# Design review: a minibinder against KDO 8-phosphate phosphatase

## The starting design and how it sits

The target is a bacterial 3-deoxy-D-manno-octulosonate (KDO) 8-phosphate phosphatase, and the binder is a 68-residue miniprotein. All structures and changes in binding described here come from computation, not experiment.

Target sequence: MSLRVKNPQVEEKLKDIKLVIFDVDGVMTDGSAYFSDEGLAMKAFSMRDGFGFVMGKAAGLDFAVITGNVVELLKRRLEKFKIDRIKGGHFRKTGYFQEILDETGFSPEQTVYIGDDLFDIPVLRSVGVSMAPSDAHEEVLAMVDVVIETPGGHGVIREAVEAIVKAKGLWEDVLLRIEGDEAGGL

Starting binder sequence: MTEQERLRRAVREAFEELQAEYAGSGDEELVVDMELELDDDRSLEIDVPPGVSRRLVHEFAQLVFRRL

Modelled complex:
């Protein structure tokens, strides 16, 4: 019970999704970052999203990131999950979205974008299914296809992936695949 | 002691203090299950289990900063 679906076509559209694209700050994180005067940088991430990446890849989904700020800590986190398509450095995100489409060969209709702020709106308008965390900007919440009833940094990407996997009818297969891997990993 | 060694010590001691503070409390397992990775470029990745609040992470960060 983690989604508010605002478009009745969402369940059918989710069956076509091949690529999940997301913003980092306010989606994968709660928007917090910690910096010391001595140059130490700290970020906290939800373990739920880590499992979300594993689940999505088991279901054949790809992932990409569009962020305003690309830092090494984020690259290293994402590389642990074999996510290496990371675009960013500017707030005009549509150029990065087009680069991702060109590189992957997917159509916009095969994409989900998860965003939380005004700079995300042009990409949110362009994808097959748009999603936002529960604490997104009110203008974003008003326009997305799906509101994820989880705030940023608390497993938002996990909830999006679960919805896609269920819509595709792959839920039981993915659970069995993950269970077998954990048993074999012991 | 190198700067990296000092950072590792500060992070370790801050985490030990946090664990001691929550020992025997209802949140003990949340703190025990947090995972930390300090890298050579002065970055600390904090991987939190479900239920860890923003306040708990902030408290940890402040304990680290006080040791720097």
């Amino acid at each position: 019970m983690s989604l508010r679906v605002k478009n009745p076509q969402v369940e059918e559209k989710l069956k076509d999704i091949k690529l999940v694209i997301f913003d980092v700050d306010g989606v994968m994180t709660d928007g917090s970052a910690y910096f010391s005067d001595e140059g130490l940088a700290m970020k906290a991430f939800s373990m739920r999203d880590g499992f979300g990446f594993v689940m999505g890849k088991a279901a054949g989904l790809d992932f990409a990131v569009i962020t305003g700020n690309v830092v090494e800590l984020l690259k290293r986190r994402l590389e642990k999950f074999k996510i290496d398509r990371i675009k960013g450095g500017h707030f005009r995100k549509t150029g990065y979205f087009q680069e991702i489409l060109d590189e992957t060969g997917f159509s916009p209709e095969q994409t989900v974008y998860i965003g939380d702020d005004l700079f995300d709106i042009p990409v949110l308008r362009s994808v097959g299914v748009s999603m936002a965390p529960s604490d997104a900007h009110e203008e974003v919440l008003a326009m997305v296809d799906v509101v994820i009833e989880t705030p940023g940094g608390h497993g938002v990407i996990r909830e999006a992936v679960e919805a896609i996997v269920k819509a595709k009818g792959l839920w039981e297969d993915v659970l069995l695949r993950i269970e077998g891997d954990e048993a074999g990993g012991l | 002691m190198t700067e990296q060694e000092r950072l590792r010590r500060a992070v370790r001691e801050a985490f030990e203090e946090l664990q001691a503070e929550y020992a025997g409390s209802g949140d003990e397992e949340l703190v025990v299950d947090m995972e930390l990775e300090l890298d050579d470029d002065r970055s600390l990745e904090i991987d939190v289990p479900p239920g860890v609040s923003r306040r708990l992470v902030h408290e940890f960060a402040q304990l680290v900063f006080r040791r720097l």

The binder's second strand, Arg42 to Val48, pairs through backbone hydrogen bonds with the target segment from Ala41 to Met47. On one side, acidic binder residues meet a target helix bearing Leu73, Arg76, Arg77 and Lys80. On the other, the binder's third helix lies across target Tyr34 and Met42.

Each step mutates the current lead, meaning the best design so far. Residues belong to the binder unless identified as the target's.

## The paired strand and its neighbours

The first step is Ile46Phe. Ile46 sits midway along the second strand, touching target Met42 and Ala44 while its backbone pairs with target Lys43 and Phe45. One would expect this variant to bind far more weakly than the starting design. It cannot be placed reliably on the target, possibly because the ring is too bulky for the space beside the paired strands.

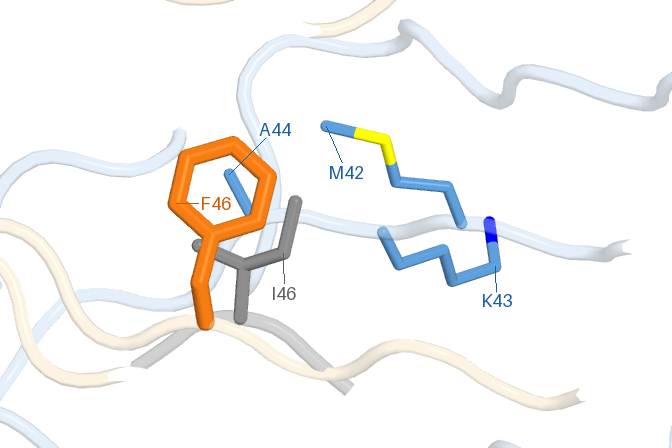
Ile46Phe, with the old side chain in gray, the new one in orange, and target Met42, Lys43 and Ala44 in blue. In every panel, a dashed line is a polar contact in that particular model; the text follows the consensus of the predictions, so the two can differ.

The next step combines Asp39Asn and Leu44Ala. Asp39, on the first strand, forms a salt bridge with target Arg76, while Leu44 pairs with the target strand and touches its Met42. Against the current lead, the double mutant is predicted to be far worse. Asn39 still touches target Arg76 but loses the salt bridge, Ala44 keeps the same partners, and Glu45 gains target Leu73. An uncompensated loss of charge pairing or the smaller hydrophobic side chain could be responsible.

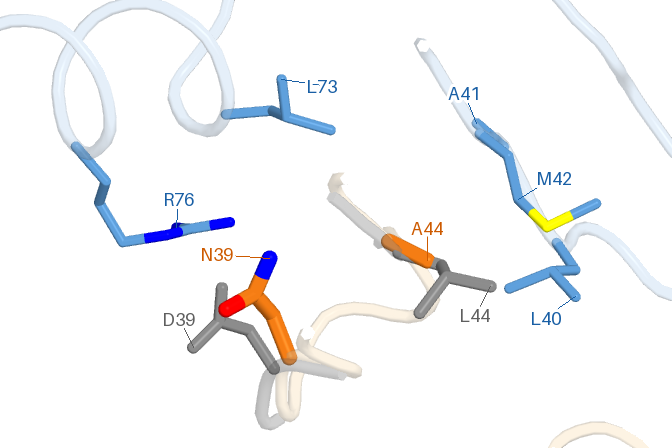
Leu44Ala and Asp39Asn, with target Ala41, Met42, Leu73 and Arg76.

Leu44Ile and Glu45Arg alter adjacent strand positions. Leu44 rests on target Met42, and Glu45 touches target Phe45 and forms salt bridges with target Arg77 and Lys80. Carrying both mutations, the binder forms a modelled interaction far weaker than the current lead's. No dependable arrangement emerges. Repulsion between Arg45 and the basic target helix is plausible, though the isoleucine may contribute too.

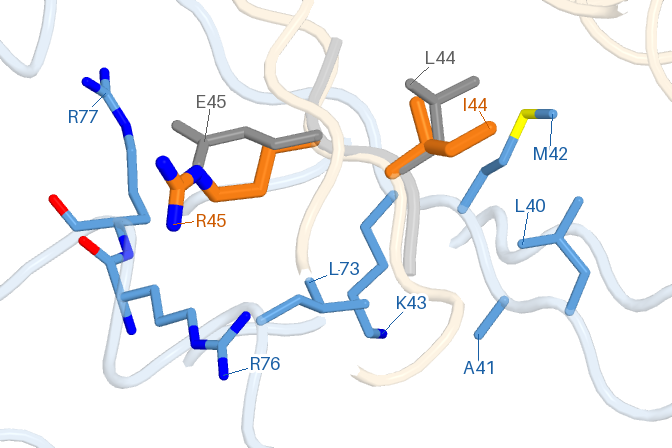
Glu45Arg and Leu44Ile, with target Met42, Lys43, Arg76 and Arg77.

Ser43Val replaces a strand residue that lies against target Leu73 and hydrogen-bonds to target Arg76. Introduced into the current lead, it produces a predicted loss in binding. Val43 keeps the leucine contact, and Phe60 now reaches target Met42, but the hydrogen bond is gone. Valine probably offers too little in exchange for the hydroxyl.

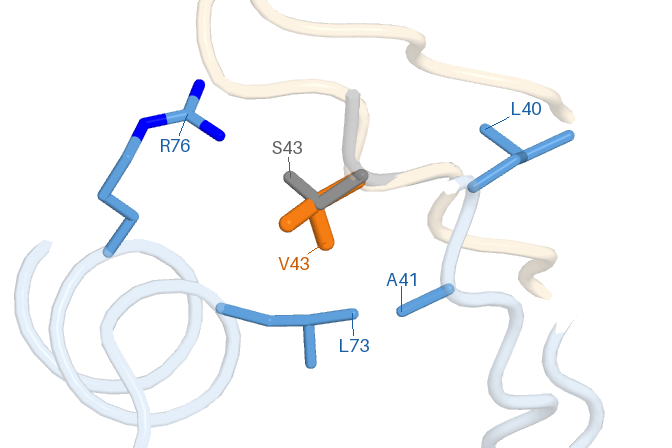
Ser43Val, with target Leu40, Ala41, Leu73 and Arg76.

## The helices and the surface around target Met42

Glu3Met changes a first-helix residue with no steady target contact. The variant would be expected to bind much less tightly than the current lead. Its position on the target is uncertain, and the contacts do not explain the loss.

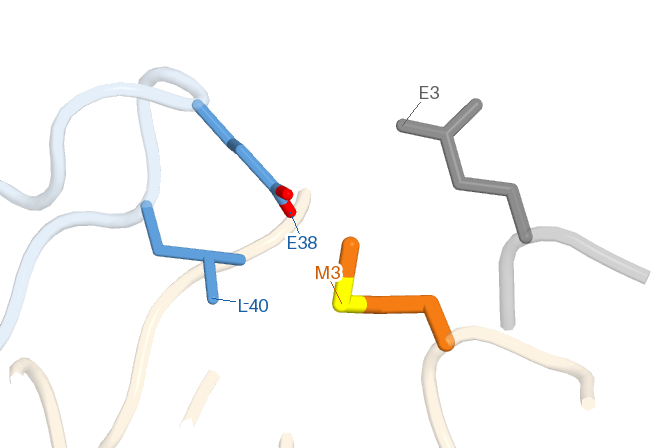
Glu3Met, with target Glu38 and Leu40.

Val64Phe enlarges a third-helix residue that rests on target Met42. Set beside the current lead, it is computed to be far worse. Phe64 meets target Leu40 instead, and Phe60 picks up target Met42. Meanwhile Arg42, Phe65 and Leu68 lose their packing against target Gly39, Met42 and Leu40, respectively. This suggests that the ring disturbs the seating of its neighbours.

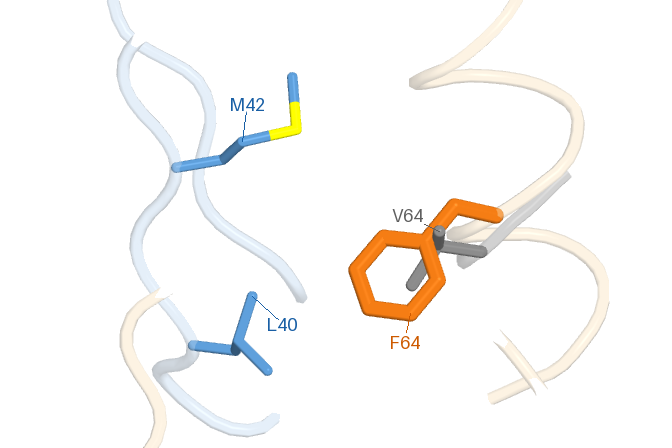
Val64Phe, with target Leu40 and Met42.

Pro50Glu comes together with Phe65Gln. Pro50, in a loop, touches target Arg48, and Phe65, on the third helix, covers target Tyr34, Phe35, Ser36 and Met42. With this pair, the binder's predicted interaction is weaker than the current lead's. Glu50 adds a salt bridge to target Arg48, while Gln65 makes only a hydrogen bond to the backbone of target Phe35. The lost aromatic packing may outweigh the polar gains, although removing the proline could also loosen the loop.

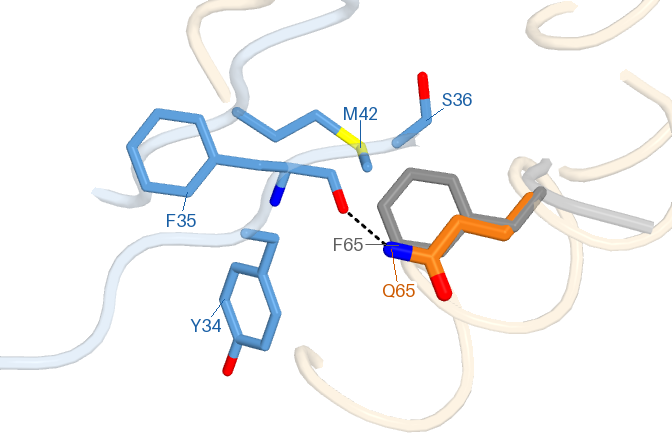
Phe65Gln, with target Tyr34, Phe35, Ser36 and Met42.

Ile46Glu puts a carboxylate where isoleucine meets target Met42 and Ala44. In the current lead, it produces a large computed loss in binding. No trustworthy bound structure results, and the likely cause is the cost of burying a charge against nonpolar side chains.

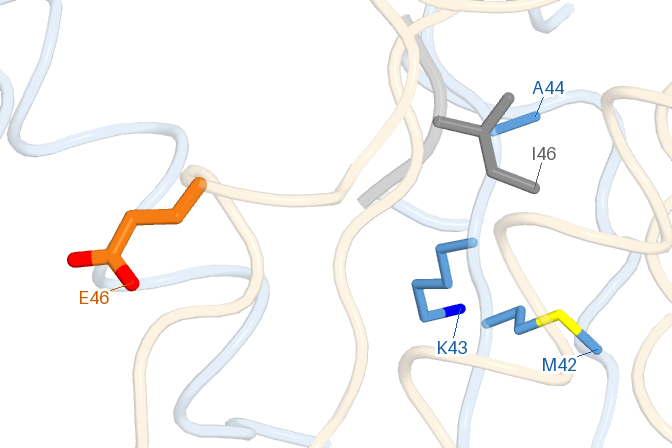
Ile46Glu, overlaid on the earlier design's pose, with target Met42, Lys43 and Ala44.

Leu38Ala and Ala61Glu follow. Leu38, on the first strand, only grazes target Leu40, while Ala61, on the third helix, sits against target Tyr34 and Met42. One would expect far weaker binding than with the current lead. The complex has no well-defined geometry. Glu61 may crowd a hydrophobic contact with a charged group, or trimming Leu38 may weaken the binder's own fold.

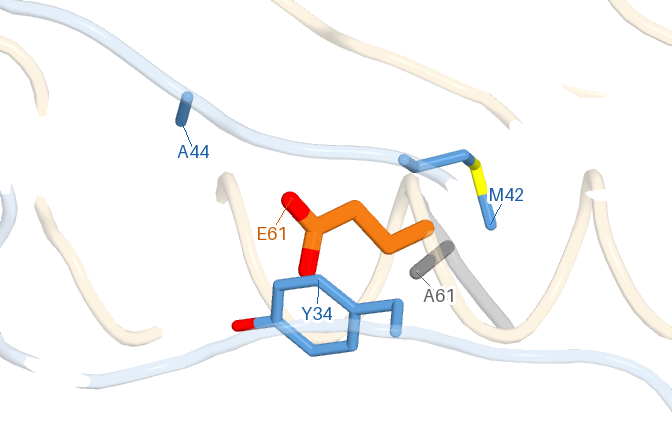
Ala61Glu, overlaid on the earlier design's pose, with target Tyr34, Met42 and Ala44.

## The target's basic helix

Asp39Tyr exchanges the first-strand aspartate, a salt-bridge partner of target Arg76, for an aromatic residue. Against the current lead, still the starting design, it is predicted to be better, and it is carried forward. Tyr39 lies against target Leu73 and Arg76 and hydrogen-bonds to target Lys80, while Glu45 also reaches target Leu73. The old salt bridge and the Ser43 hydrogen bond to target Arg76 both disappear, so neither seems indispensable. Unlike asparagine, tyrosine can apparently compensate, with a ring to cover nonpolar surface and a hydroxyl that reaches the lysine.

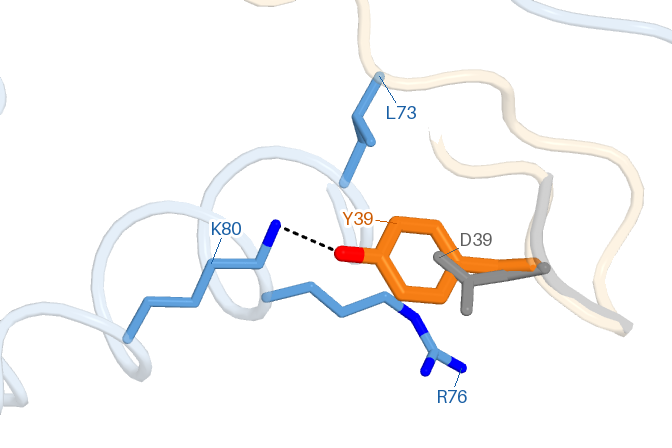
Asp39Tyr, with target Leu73, Arg76 and Lys80.

## The strand ends and a nearby loop

Arg42Gly removes the side chain at the start of the second strand, where Arg42 touches target Gly39 and pairs with target Ala41. Carrying it, the binder forms a weaker modelled interaction than the current lead does. Gly42 retains only the backbone pairing. Lost packing and glycine's flexibility are both plausible causes.

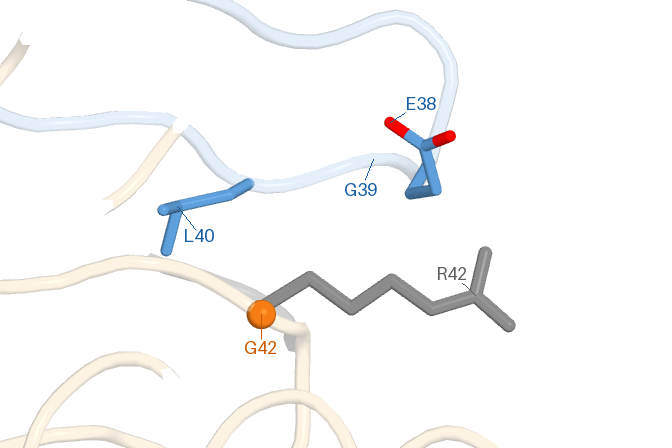
Arg42Gly, with target Glu38, Gly39 and Leu40.

Val48Thr alters the strand's other end, whose backbone pairs with target Phe45 and Met47. Introduced into the current lead, it produces essentially no net change in predicted binding and is not kept. Thr48 preserves the pairing and adds a hydrogen bond to the backbone of target Phe45. That bond may only repay the cost of taking the hydroxyl out of water.

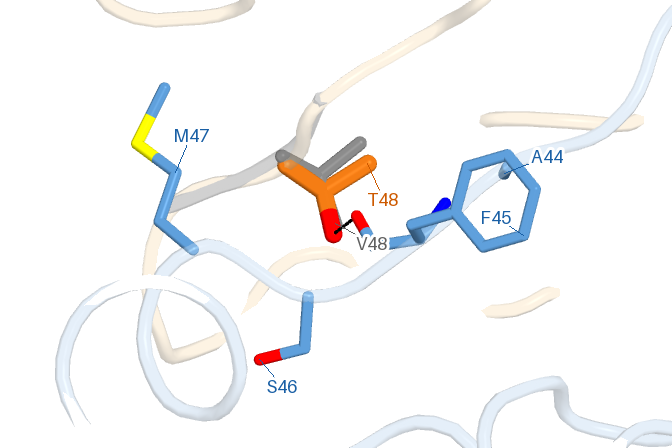
Val48Thr, with target Ala44, Phe45, Ser46 and Met47.

Met34Leu changes a loop residue that has no persistent contact with the target. The variant would be expected to bind more weakly than the current lead. Leu34 makes no steady contact either, but Val57 loses touch with target Ala44, hinting at an indirect effect on the third helix.

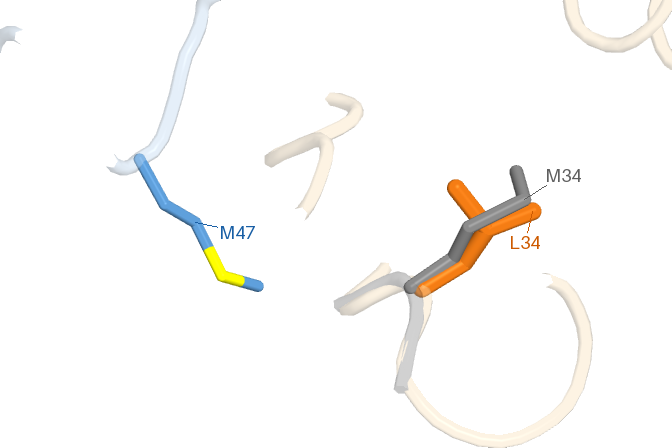
Met34Leu, with target Met47.

## The paired strand and the third helix

Ile46Val is combined with His58Arg. Ile46 touches target Met42 and Ala44, and His58, on the third helix, rests on target Tyr34. Compared with the current lead, the pair is computed to be better, and both mutations are carried forward alongside Tyr39.

Val46 and Arg58 keep their predecessors' partners, but the surroundings shift. Arg42 and Phe65 gain target Leu40, Phe60 takes over target Met42 from Val64 and Phe65, and Arg54 loses its packing against target Asp30 while keeping the salt bridge. A smaller strand-favoring side chain may let the binder settle differently, or arginine may suit the tyrosine ring better. Neither mutation is tested alone, so neither can take the credit.

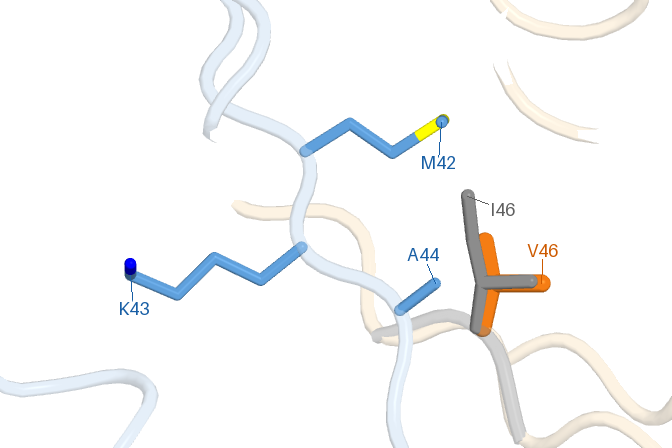
Ile46Val, with target Met42, Lys43 and Ala44.

Arg42Gly and Val48Thr are now tried together. In the current lead, Arg42 touches target Gly39 and Leu40 and hydrogen-bonds to the backbone of target Glu38, while Val48 pairs with target Phe45 and Met47. With both mutations, the predicted interaction is weaker than the lead's. Gly42 keeps only its pairing with target Ala41, Thr48 again adds its hydrogen bond, and Arg54 regains packing against target Asp30. The earlier single mutations point to glycine as the likelier cause.

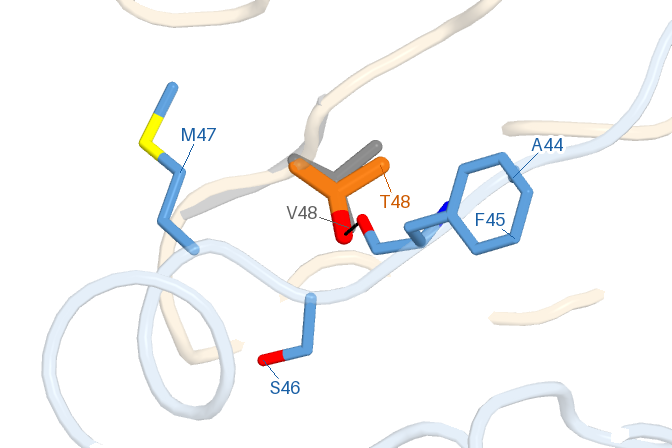
Val48Thr, with target Ala44, Phe45, Ser46 and Met47.

Arg42Tyr and Arg54Lys replace the arginine beside target Glu38, Gly39 and Leu40 and the third-helix arginine that bonds to both the backbone and the carboxylate of target Asp30. Introduced into the current lead, they produce a computed loss in binding. Tyr42 retains only backbone pairing. Lys54 touches target Asp30 and hydrogen-bonds to target Ser32 but forms no salt bridge, and the lead's bridge from Asp40 to target Arg76 is also lost. Either replacement may lack the reach and hydrogen-bonding capacity of arginine.

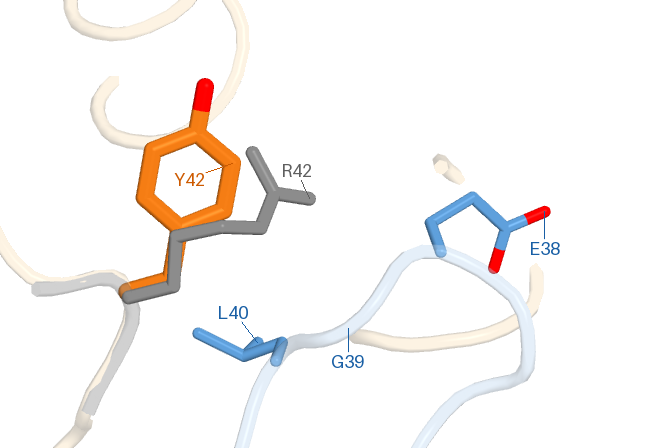
Arg42Tyr, with target Glu38, Gly39 and Leu40.

Arg42Gly is then made alone, removing the side chain that lies along the target loop at Glu38. One would expect this variant to bind more weakly than the current lead. Only the pairing with target Ala41 survives at this position, and Asp40 again loses its salt bridge to target Arg76. The arginine may therefore both hold the target loop and steady the binder's adjoining turn.

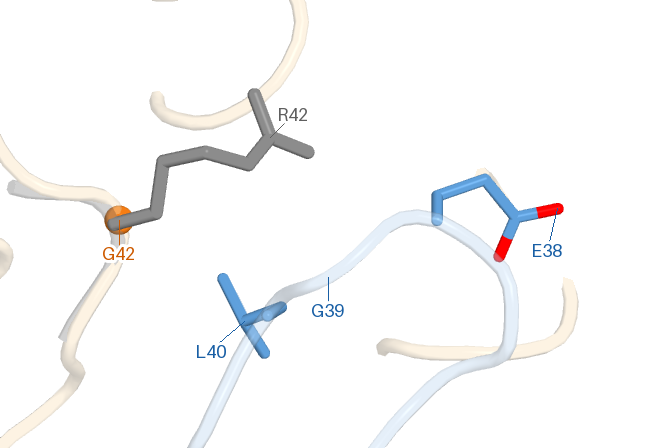
Arg42Gly, with target Glu38, Gly39 and Leu40.

## The whole interface

The best design carries Asp39Tyr, Ile46Val and His58Arg. It is predicted to bind far better than the starting design, and its interface is modelled with confidence.

Final binder sequence: MTEQERLRRAVREAFEELQAEYAGSGDEELVVDMELELYDDRSLEVDVPPGVSRRLVREFAQLVFRRL

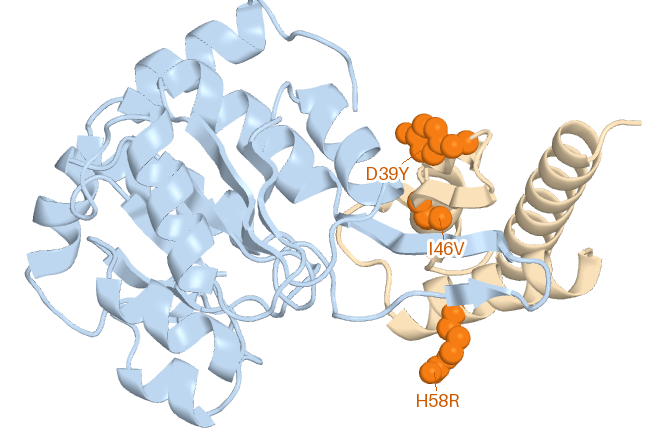
The final complex, with the target in pale blue, the binder in pale orange, and the side chains that differ from the start as orange spheres.

The predictions favor a binder that pairs with the target strand through the backbone of positions 42, 44, 46 and 48. Position 46 does best with a compact, branched hydrophobic residue, valine or isoleucine, and poorly with phenylalanine or glutamate. Position 42 favors arginine, and position 48 accepts valine or threonine.

Facing the target's basic helix, the favored arrangement combines Tyr39 and Ser43 with acidic residues such as Glu45 and Asp47. Charge matching is only part of what this surface rewards, since at position 39 aromatic packing with a hydrogen bond is predicted to outperform a salt bridge.

On the third helix, the predictions favor keeping Ala61 and Val64 small, Phe65 aromatic, and arginines at 54 and 58 facing target Asp30 and Tyr34. Of these, only position 64 is tested alone. The results argue against added bulk or charge around target Met42 and, less directly, against a positive charge at position 45. They also favor caution away from the interface, where mutations of Glu3 and Met34 lower predicted binding even though neither residue steadily touches the target.